Editing a nanobody against a bacterial DUF924 protein

The target is a bacterial DUF924 domain-containing protein with the sequence: MADPVEVLDFWLGEVGPAGWYAGGDELDAEVRQRFAEAWQAALGGGLEHWVEGTVATLAYIVLTDQMPRNMFRGTAEAFASDPLALAAARAALAAGWDMNAPEPERQFFYMPFEHSENAEDQALAVQLMTERLASDPEMALHARAHQAIIARFGRFPSRNDALGRETTPDEAVFLAEGGYGAVVRSLGG

The starting nanobody, numbered sequentially rather than by an antibody scheme, is: EVQLVESGGGLVQAGGSLRLFCAASGFTLGDYFMAWLRQAPGKRREWVALISTRGKTYYADSVKDRFTISRDNAKNTVSLQMNSLKPEDTAIYFCARAEDGAIDLWGQGTQVTVSS

The two are predicted to dock like this:
Amino acid sequence: MADPVEVLDFWLGEVGPAGWYAGGDELDAEVRQRFAEAWQAALGGGLEHWVEGTVATLAYIVLTDQMPRNMFRGTAEAFASDPLALAAARAALAAGWDMNAPEPERQFFYMPFEHSENAEDQALAVQLMTERLASDPEMALHARAHQAIIARFGRFPSRNDALGRETTPDEAVFLAEGGYGAVVRSLGG
Amino acid sequence: EVQLVESGGGLVQAGGSLRLFCAASGFTLGDYFMAWLRQAPGKRREWVALISTRGKTYYADSVKDRFTISRDNAKNTVSLQMNSLKPEDTAIYFCARAEDGAIDLWGQGTQVTVSS
Repeated sequence: MADPVEVLDFWLGEVGPAGWYAGGDELDAEVRQRFAEAWQAALGGGLEHWVEGTVATLAYIVLTDQMPRNMFRGTAEAFASDPLALAAARAALAAGWDMNAPEPERQFFYMPFEHSENAEDQALAVQLMTERLASDPEMALHARAHQAIIARFGRFPSRNDALGRETTPDEAVFLAEGGYGAVVRSLGG
Repeated sequence: EVQLVESGGGLVQAGGSLRLFCAASGFTLGDYFMAWLRQAPGKRREWVALISTRGKTYYADSVKDRFTISRDNAKNTVSLQMNSLKPEDTAIYFCARAEDGAIDLWGQGTQVTVSS
């Protein structure tokens, strides 16, 4: 089973921005092959001891927030460990562990808030991305785009099919007219 | 119907240059991260270059300083300028759109062949 160093060596060293922002089927398959067992252990409560210090907590958040989106793209499992990632991110903020990580990897401490369908978490994500990722202002733009969607719908309509949620007429129009990309453009893109 | 169509591929001698184009229809290309990937015969598809919604660019180490990704919002195109081409650059080159960290739209590809 993978350990925290293996998770970070892969995600930060092998994958990098190309896979973070434009991942594909081959990356998804490799993530499943290498990390599905560790993810299942985390989902079952077996990896809570990783949530201590900057390195292991970052690995836990990557494993529970990022990697399921690769492993289970298009299904409810992609989001199943989001509550675990969010709790670890809150612990990291409370302890100050996020600030020990450099940009760009610091961003992953804040992604669970950006992924939350809760408006207060969204506001926190925008604040953190703006204040603590100053070297890349585009991060704050994307956080504001996520926030705008939650402010409008209370949830991410792009997840509806995966989660078996009925898409409302307003959400259907939103998705048909460009969805997330249109929001980014309206905010200054 | 959304789609991406690549063009500009062909045969070129080592050391030469080639410019690839990718035209988007059915959506505004500048709203998305856009990427070029390539696949040589018998190999996995690998990323080559990426451009963010704000124009920040990223390159694979193997092409850094030789290739340039750029975007023309007026024409709704992204392009890849390839200089100092090597036989190892021989591949089918794909344009791709990414949203939320994942590629969700692919072009059909354009062949680039670099002869020694």

Every structure and outcome described here comes from computation rather than measurement.

Design 1. When D31→F and F33→S are introduced into the starting nanobody, the initial reference, predicted binding is greatly weakened. In the binder's CDR1, D31 lies against target G181 and forms a salt bridge with target R185, while F33 rests on target Y21. The variant cannot be placed reliably on the target. Losing the charge, the aromatic ring or both could be responsible, and neither edit is kept.

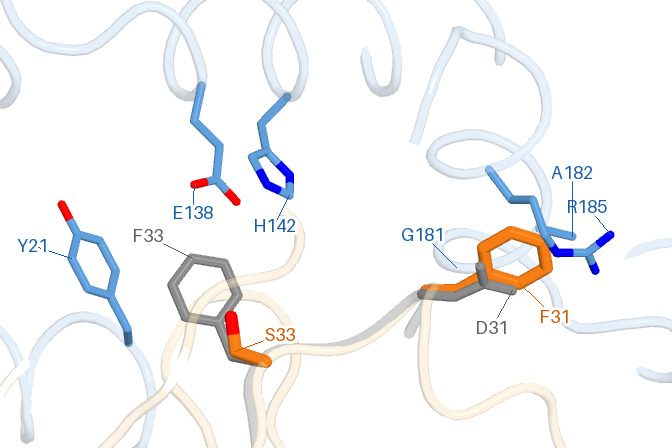
D31→F and F33→S are laid onto the reference pose near target Y21, G181 and R185, with old side chains gray, new ones orange and target residues blue. In every panel, a dashed line is a polar contact in that particular model; a bond that most other predictions lack is treated as absent in the text.

Design 2. The Y58→I variant gives a loss in predicted affinity. Binder Y58, in CDR2, lies against target P17, and with isoleucine no dependable binding mode emerges. Aromatic faces often stack well on proline rings, which a branched aliphatic chain probably cannot imitate. Tyrosine stays.

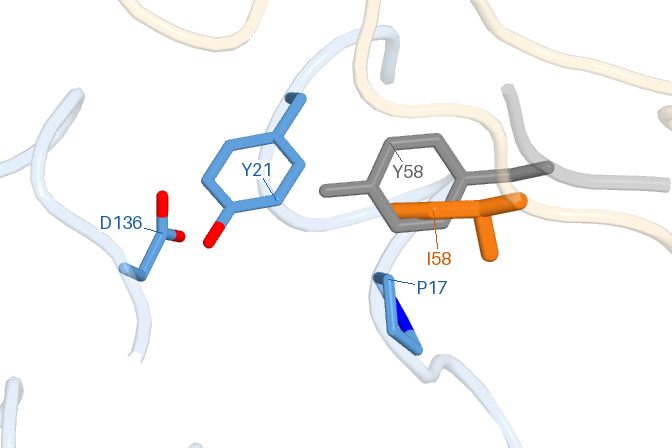
Y58→I is shown with target P17, Y21 and D136.

Design 3. The F33→L variant is predicted to associate far less readily than the reference. Leucine keeps this CDR1 position hydrophobic but removes the ring that meets target Y21, and the binder's placement becomes uncertain. Hydrophobicity alone seems insufficient here, so F33 is retained.

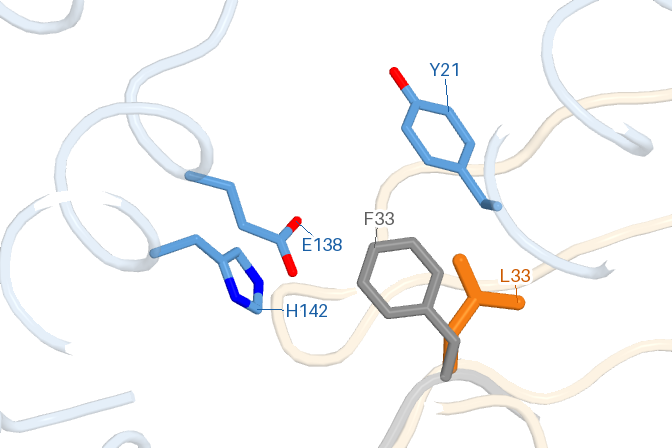
F33→L is shown with target Y21, E138 and H142.

Design 4. With T53→Q and R54→A together in CDR2, predicted affinity goes up. Glutamine gives up threonine's side-chain hydrogen bonds to target E138 and H142 and instead touches target V184. Alanine loses arginine's contact with target L141 and its hydrogen bond to the target G188 backbone, but also removes a positive charge near target R144. Both positions keep their backbone hydrogen bonds to target E138. Reduced repulsion or the new nonpolar contact may explain the gain, although the edits cannot be judged separately. This design becomes the reference.

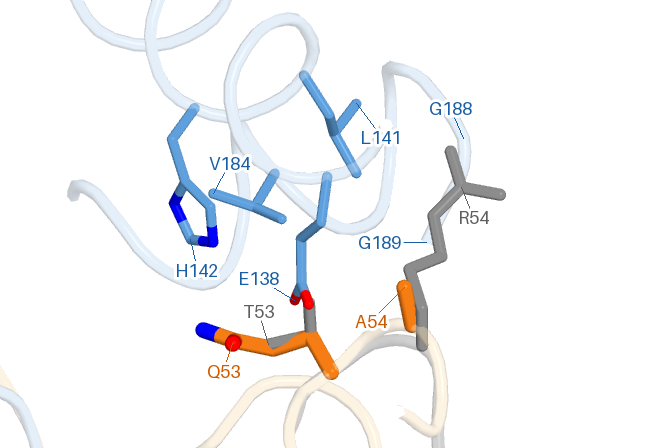
T53→Q and R54→A appear with target E138, L141, H142, V184 and G188.

Design 5. When L50→I is introduced into the reference, modelled binding is much weaker. Binder L50, in CDR2, sits against target Y21, and the variant has no well-defined position on the target. Because the two side chains are isomers, shape is the likely cause: isoleucine branches nearer the backbone and may fit the tyrosine poorly. Leucine is kept.

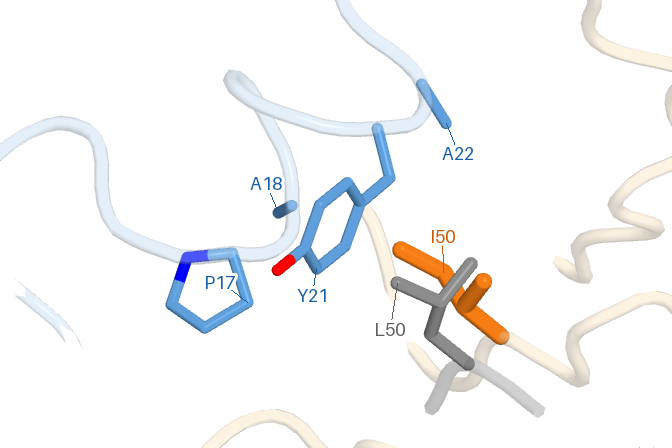
L50→I is shown with target P17, A18, Y21 and A22.

Design 6. The I103→F variant gives a large loss in predicted affinity. Binder I103, in CDR3, touches target A22 and makes a backbone-to-backbone hydrogen bond with target G23. Phenylalanine yields no trustworthy complex, perhaps because its ring is too bulky where the main chains approach so closely. The edit is discarded.

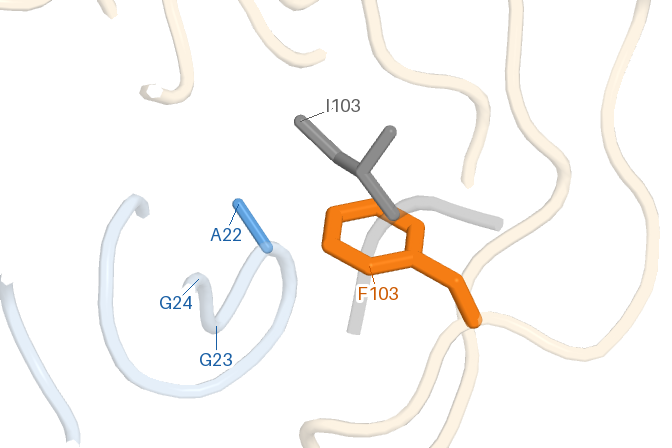
I103→F appears beside target A22, G23 and G24.

Design 7. The variant carrying D31→W and Q53→I is predicted to associate more readily than the reference. Tryptophan gives up the salt bridge to target R185 but spreads across target E177, G178, G181, A182 and R185. The small glycine and alanine residues of this mostly helical stretch plausibly leave room for a broad ring. Isoleucine keeps the contact with target V184 and adds both packing and a backbone hydrogen bond to target R185. Binder positions 53 and 54 lose their backbone hydrogen bonds to target E138, while binder F33 gains contact with target H142. Wider packing appears to outweigh the lost polar interactions, though neither edit can be credited alone. Both enter the reference.

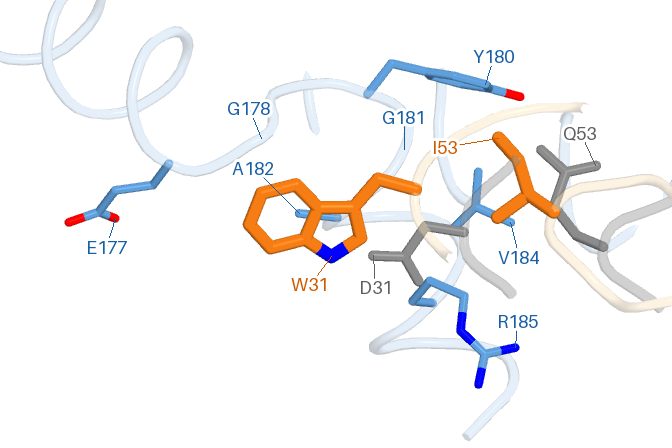
D31→W and Q53→I appear with target E177, G178, G181, A182, V184 and R185.

Design 8. With G101→F, predicted affinity goes sharply down. The backbone of binder G101, in CDR3, hydrogen-bonds to that of target G23, and the variant cannot be positioned with confidence. Glycine needs little room and permits unusual backbone angles, either of which may matter here. The reference is unchanged.

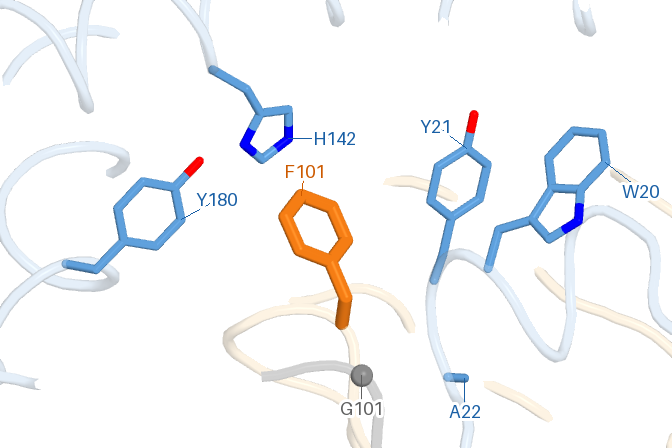
G101→F is shown with target W20, Y21, A22, H142 and Y180.

Design 9. When I103→V is introduced into the reference, predicted binding improves. Valine is one carbon smaller yet preserves the contact with target A22 and the backbone hydrogen bond with target G23. Elsewhere, binder I53 gains contact with target Y180. Taken with the phenylalanine result, this suggests that a compact side chain lets CDR3 settle more comfortably. V103 is carried forward.

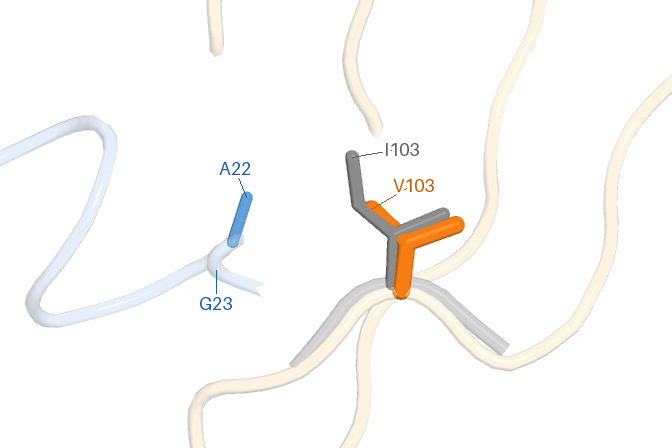
I103→V appears beside target A22 and G23.

Design 10. The D100→H variant gives a large loss in computed affinity. Binder D100, in CDR3, makes a backbone hydrogen bond to target R73, whereas the histidine variant has no reliable bound arrangement. Aspartate may help through its negative charge near the arginine, or by shaping the loop. It remains in place.

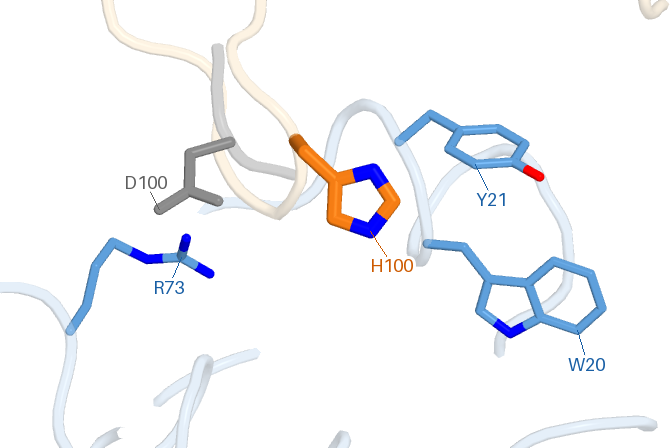
D100→H is laid onto the reference pose near target W20, Y21 and R73.

Design 11. The F33→Y variant is expected to associate far less readily than the reference. The ring still meets target Y21 and H142, and tyrosine adds a hydrogen bond to that histidine, but binder I53 loses its backbone hydrogen bond to target R185. Accommodating the hydroxyl and stripping away its water may cost more than the new bond returns. Phenylalanine stays.

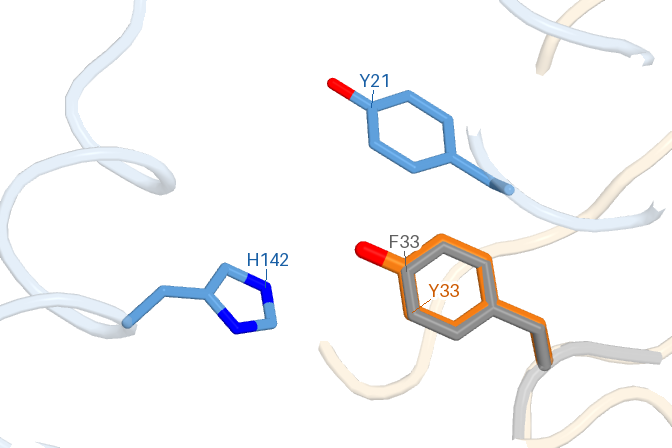
F33→Y is shown with target Y21 and H142.

Design 12. With G101→K, modelled affinity drops steeply. Lysine preserves the backbone hydrogen bond with target G23 and adds contact with target Y21, while binder I53 loses touch with target Y180. Since both an aromatic and a flexible charged side chain fare badly, this CDR3 position probably has little room or depends on glycine's conformational freedom. G101 is retained.

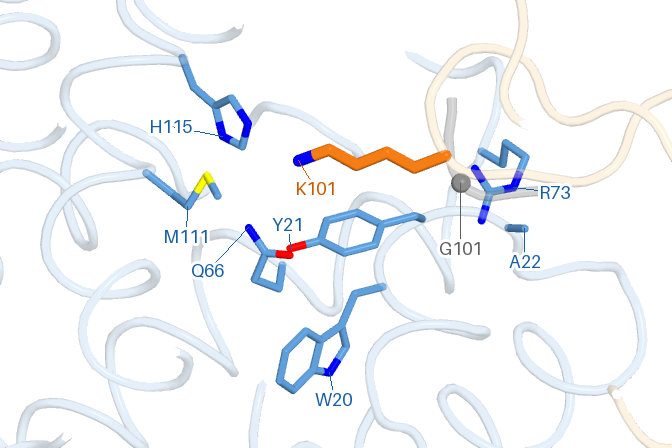
G101→K appears with target residues including W20, Y21, Q66 and R73.

Design 13. When A54→Y is introduced into the reference, predicted binding is greatly weakened. Alanine at this CDR2 position touches target E138. Tyrosine also reaches target L141, V184 and G188, hydrogen-bonding to the backbones of V184 and G188. Binder I53 loses contact with target Y180, although binder R71 is no longer near the like charge of target R185. These mostly favorable-looking changes do not explain the loss, and they show that added contacts need not make a better design. Alanine is kept.

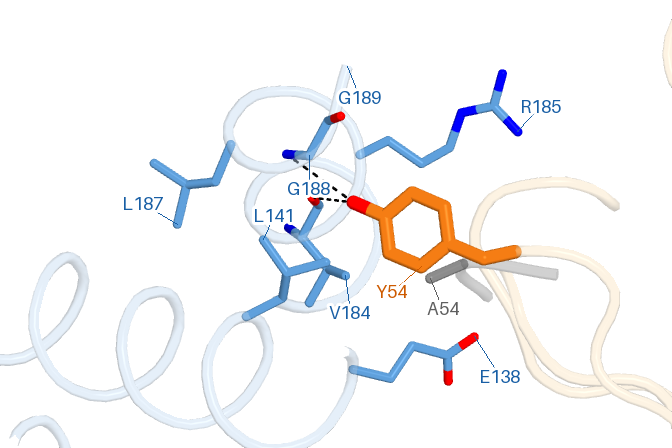
A54→Y is shown with target E138, L141, V184 and G188.

Design 14. The M34→V variant gives a gain in predicted affinity. Neither residue at this CDR1 position makes lasting contact with the target. Binder I53 loses its contact with target Y180 and its backbone hydrogen bond to target R185, and binder R71 no longer lies near that arginine. The contacts offer no clear explanation. This position usually faces the nanobody core, so valine may act indirectly by adjusting the loop that carries binder W31 and F33. This design becomes the reference.

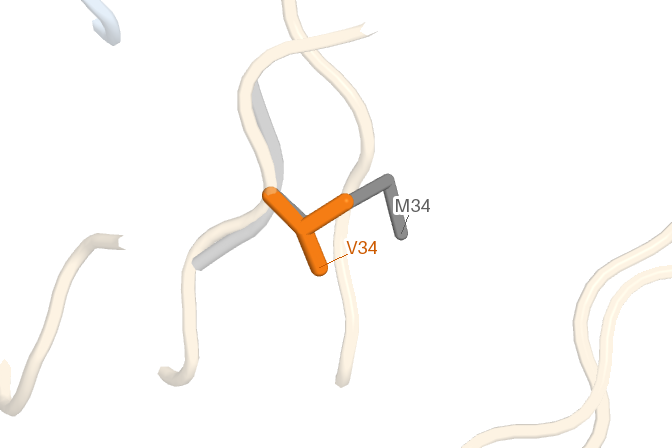
M34→V is shown with no target residue close enough to draw.

Design 15. The variant carrying W31→D and I53→T, which restores the starting residues at these positions, is predicted to associate far less readily than the reference. Aspartate regains the salt bridge to target R185 and still touches target G181, but tryptophan's broad coverage is gone. Threonine hydrogen-bonds to target E138 in place of isoleucine's packing against target V184 and R185. As in design 7, the hydrophobic pair seems to suit this surface better than the polar pair. W31 and I53 stay.

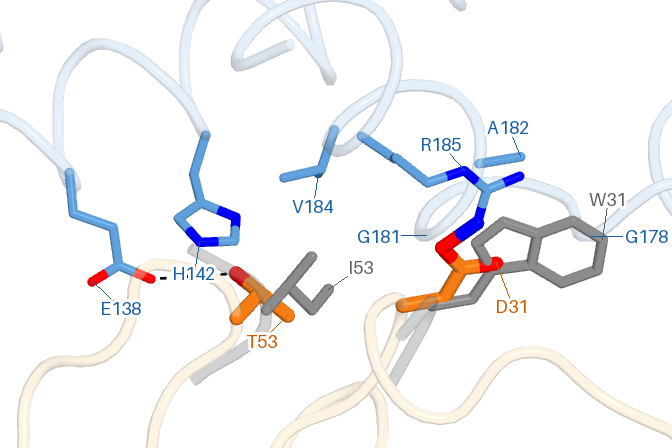
W31→D and I53→T appear with target E138, G181, V184 and R185.

Design 16. With I53→W, predicted affinity falls markedly. Binder I53 lies against target V184 and R185, and tryptophan leaves the complex without a dependable geometry. The large ring accepted at binder position 31 is probably too bulky for this CDR2 site. The edit is dropped.

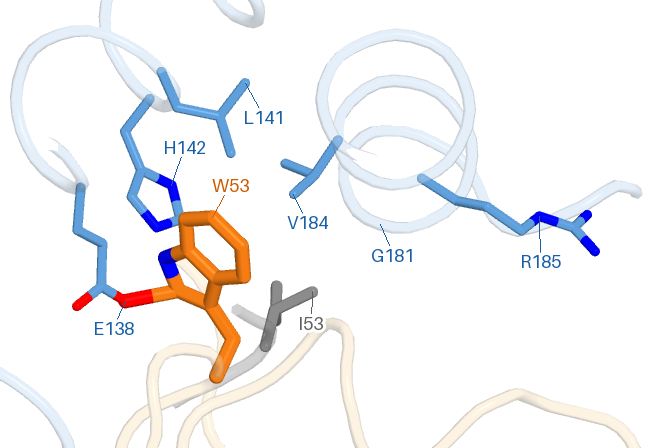
I53→W is shown with target E138, L141, H142, V184 and R185.

Design 17. When I53→F is introduced into the reference, computed binding is much weaker. Phenylalanine still meets target V184 but trades target R185 for H142. Binder R44 gains contact with target E26, while binder K56 loses its packing against target D136 and binder D100 loses its backbone hydrogen bond to target R73. Such scattered changes suggest that the ring shifts the whole nanobody on the target. Isoleucine is retained.

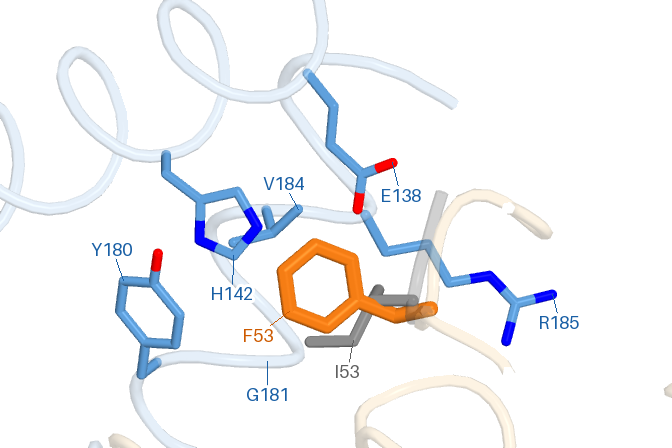
I53→F appears with target H142, Y180, V184 and R185.

Design 18. The D100→S variant gives a large loss in predicted affinity. Serine keeps the backbone hydrogen bond to target R73, and binder A54 regains its backbone hydrogen bond to target E138, so the contacts do not account for the result. Serine and histidine differ in size but both lack the carboxylate, which suggests that aspartate's charge or its support of the loop matters. D100 is kept.

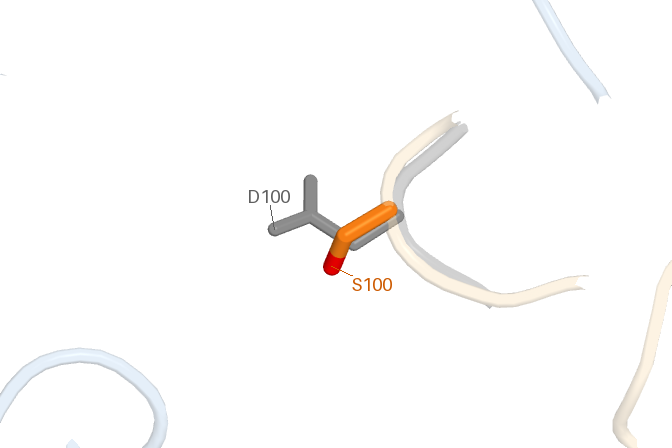
D100→S is shown with no target residue near enough to include.

The best design overall is design 14, which carries D31→W, M34→V, T53→I, R54→A and I103→V and is predicted to bind far better than the starting nanobody. Its sequence is: EVQLVESGGGLVQAGGSLRLFCAASGFTLGWYFVAWLRQAPGKRREWVALISIAGKTYYADSVKDRFTISRDNAKNTVSLQMNSLKPEDTAIYFCARAEDGAVDLWGQGTQVTVSS

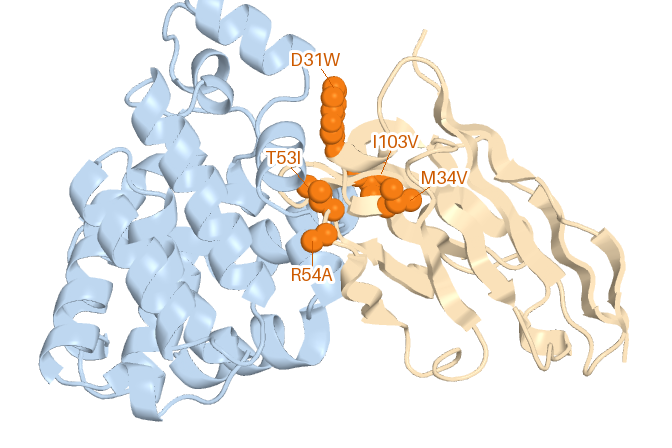
The final complex shows the target in pale blue and the binder in pale orange, with side chains that differ from the start as orange spheres.

Against this target, the predictions favor closely fitted hydrophobic side chains on the mostly helical stretch from target E177 to R185: a broad tryptophan at binder position 31, paired with isoleucine at 53. Alanine is the favored neighbor at binder position 54, although its advantage over arginine appears only alongside another edit. Valine at binder position 34 helps without steady contact.

Around target Y21, the predictions favor exact shapes, namely phenylalanine at binder position 33, leucine at 50 and tyrosine at 58, which also covers target P17. Near target A22, G23 and R73, they favor a CDR3 that hydrogen-bonds through its backbone, with aspartate at 100, glycine at 101 and a compact valine at 103. The final model also has salt bridges from binder R44 and K56 to target E26 and D136 respectively, and a hydrogen bond from binder S52 to target E138, but no edit tests these.

The changes to avoid in the binder, according to the predictions, are aromatic bulk at 53, 54 or 103, large side chains at 101, loss of the aspartate at 100, a return to the polar pair at 31 and 53, isoleucine at 58, and even conservative substitutions at 33 or 50.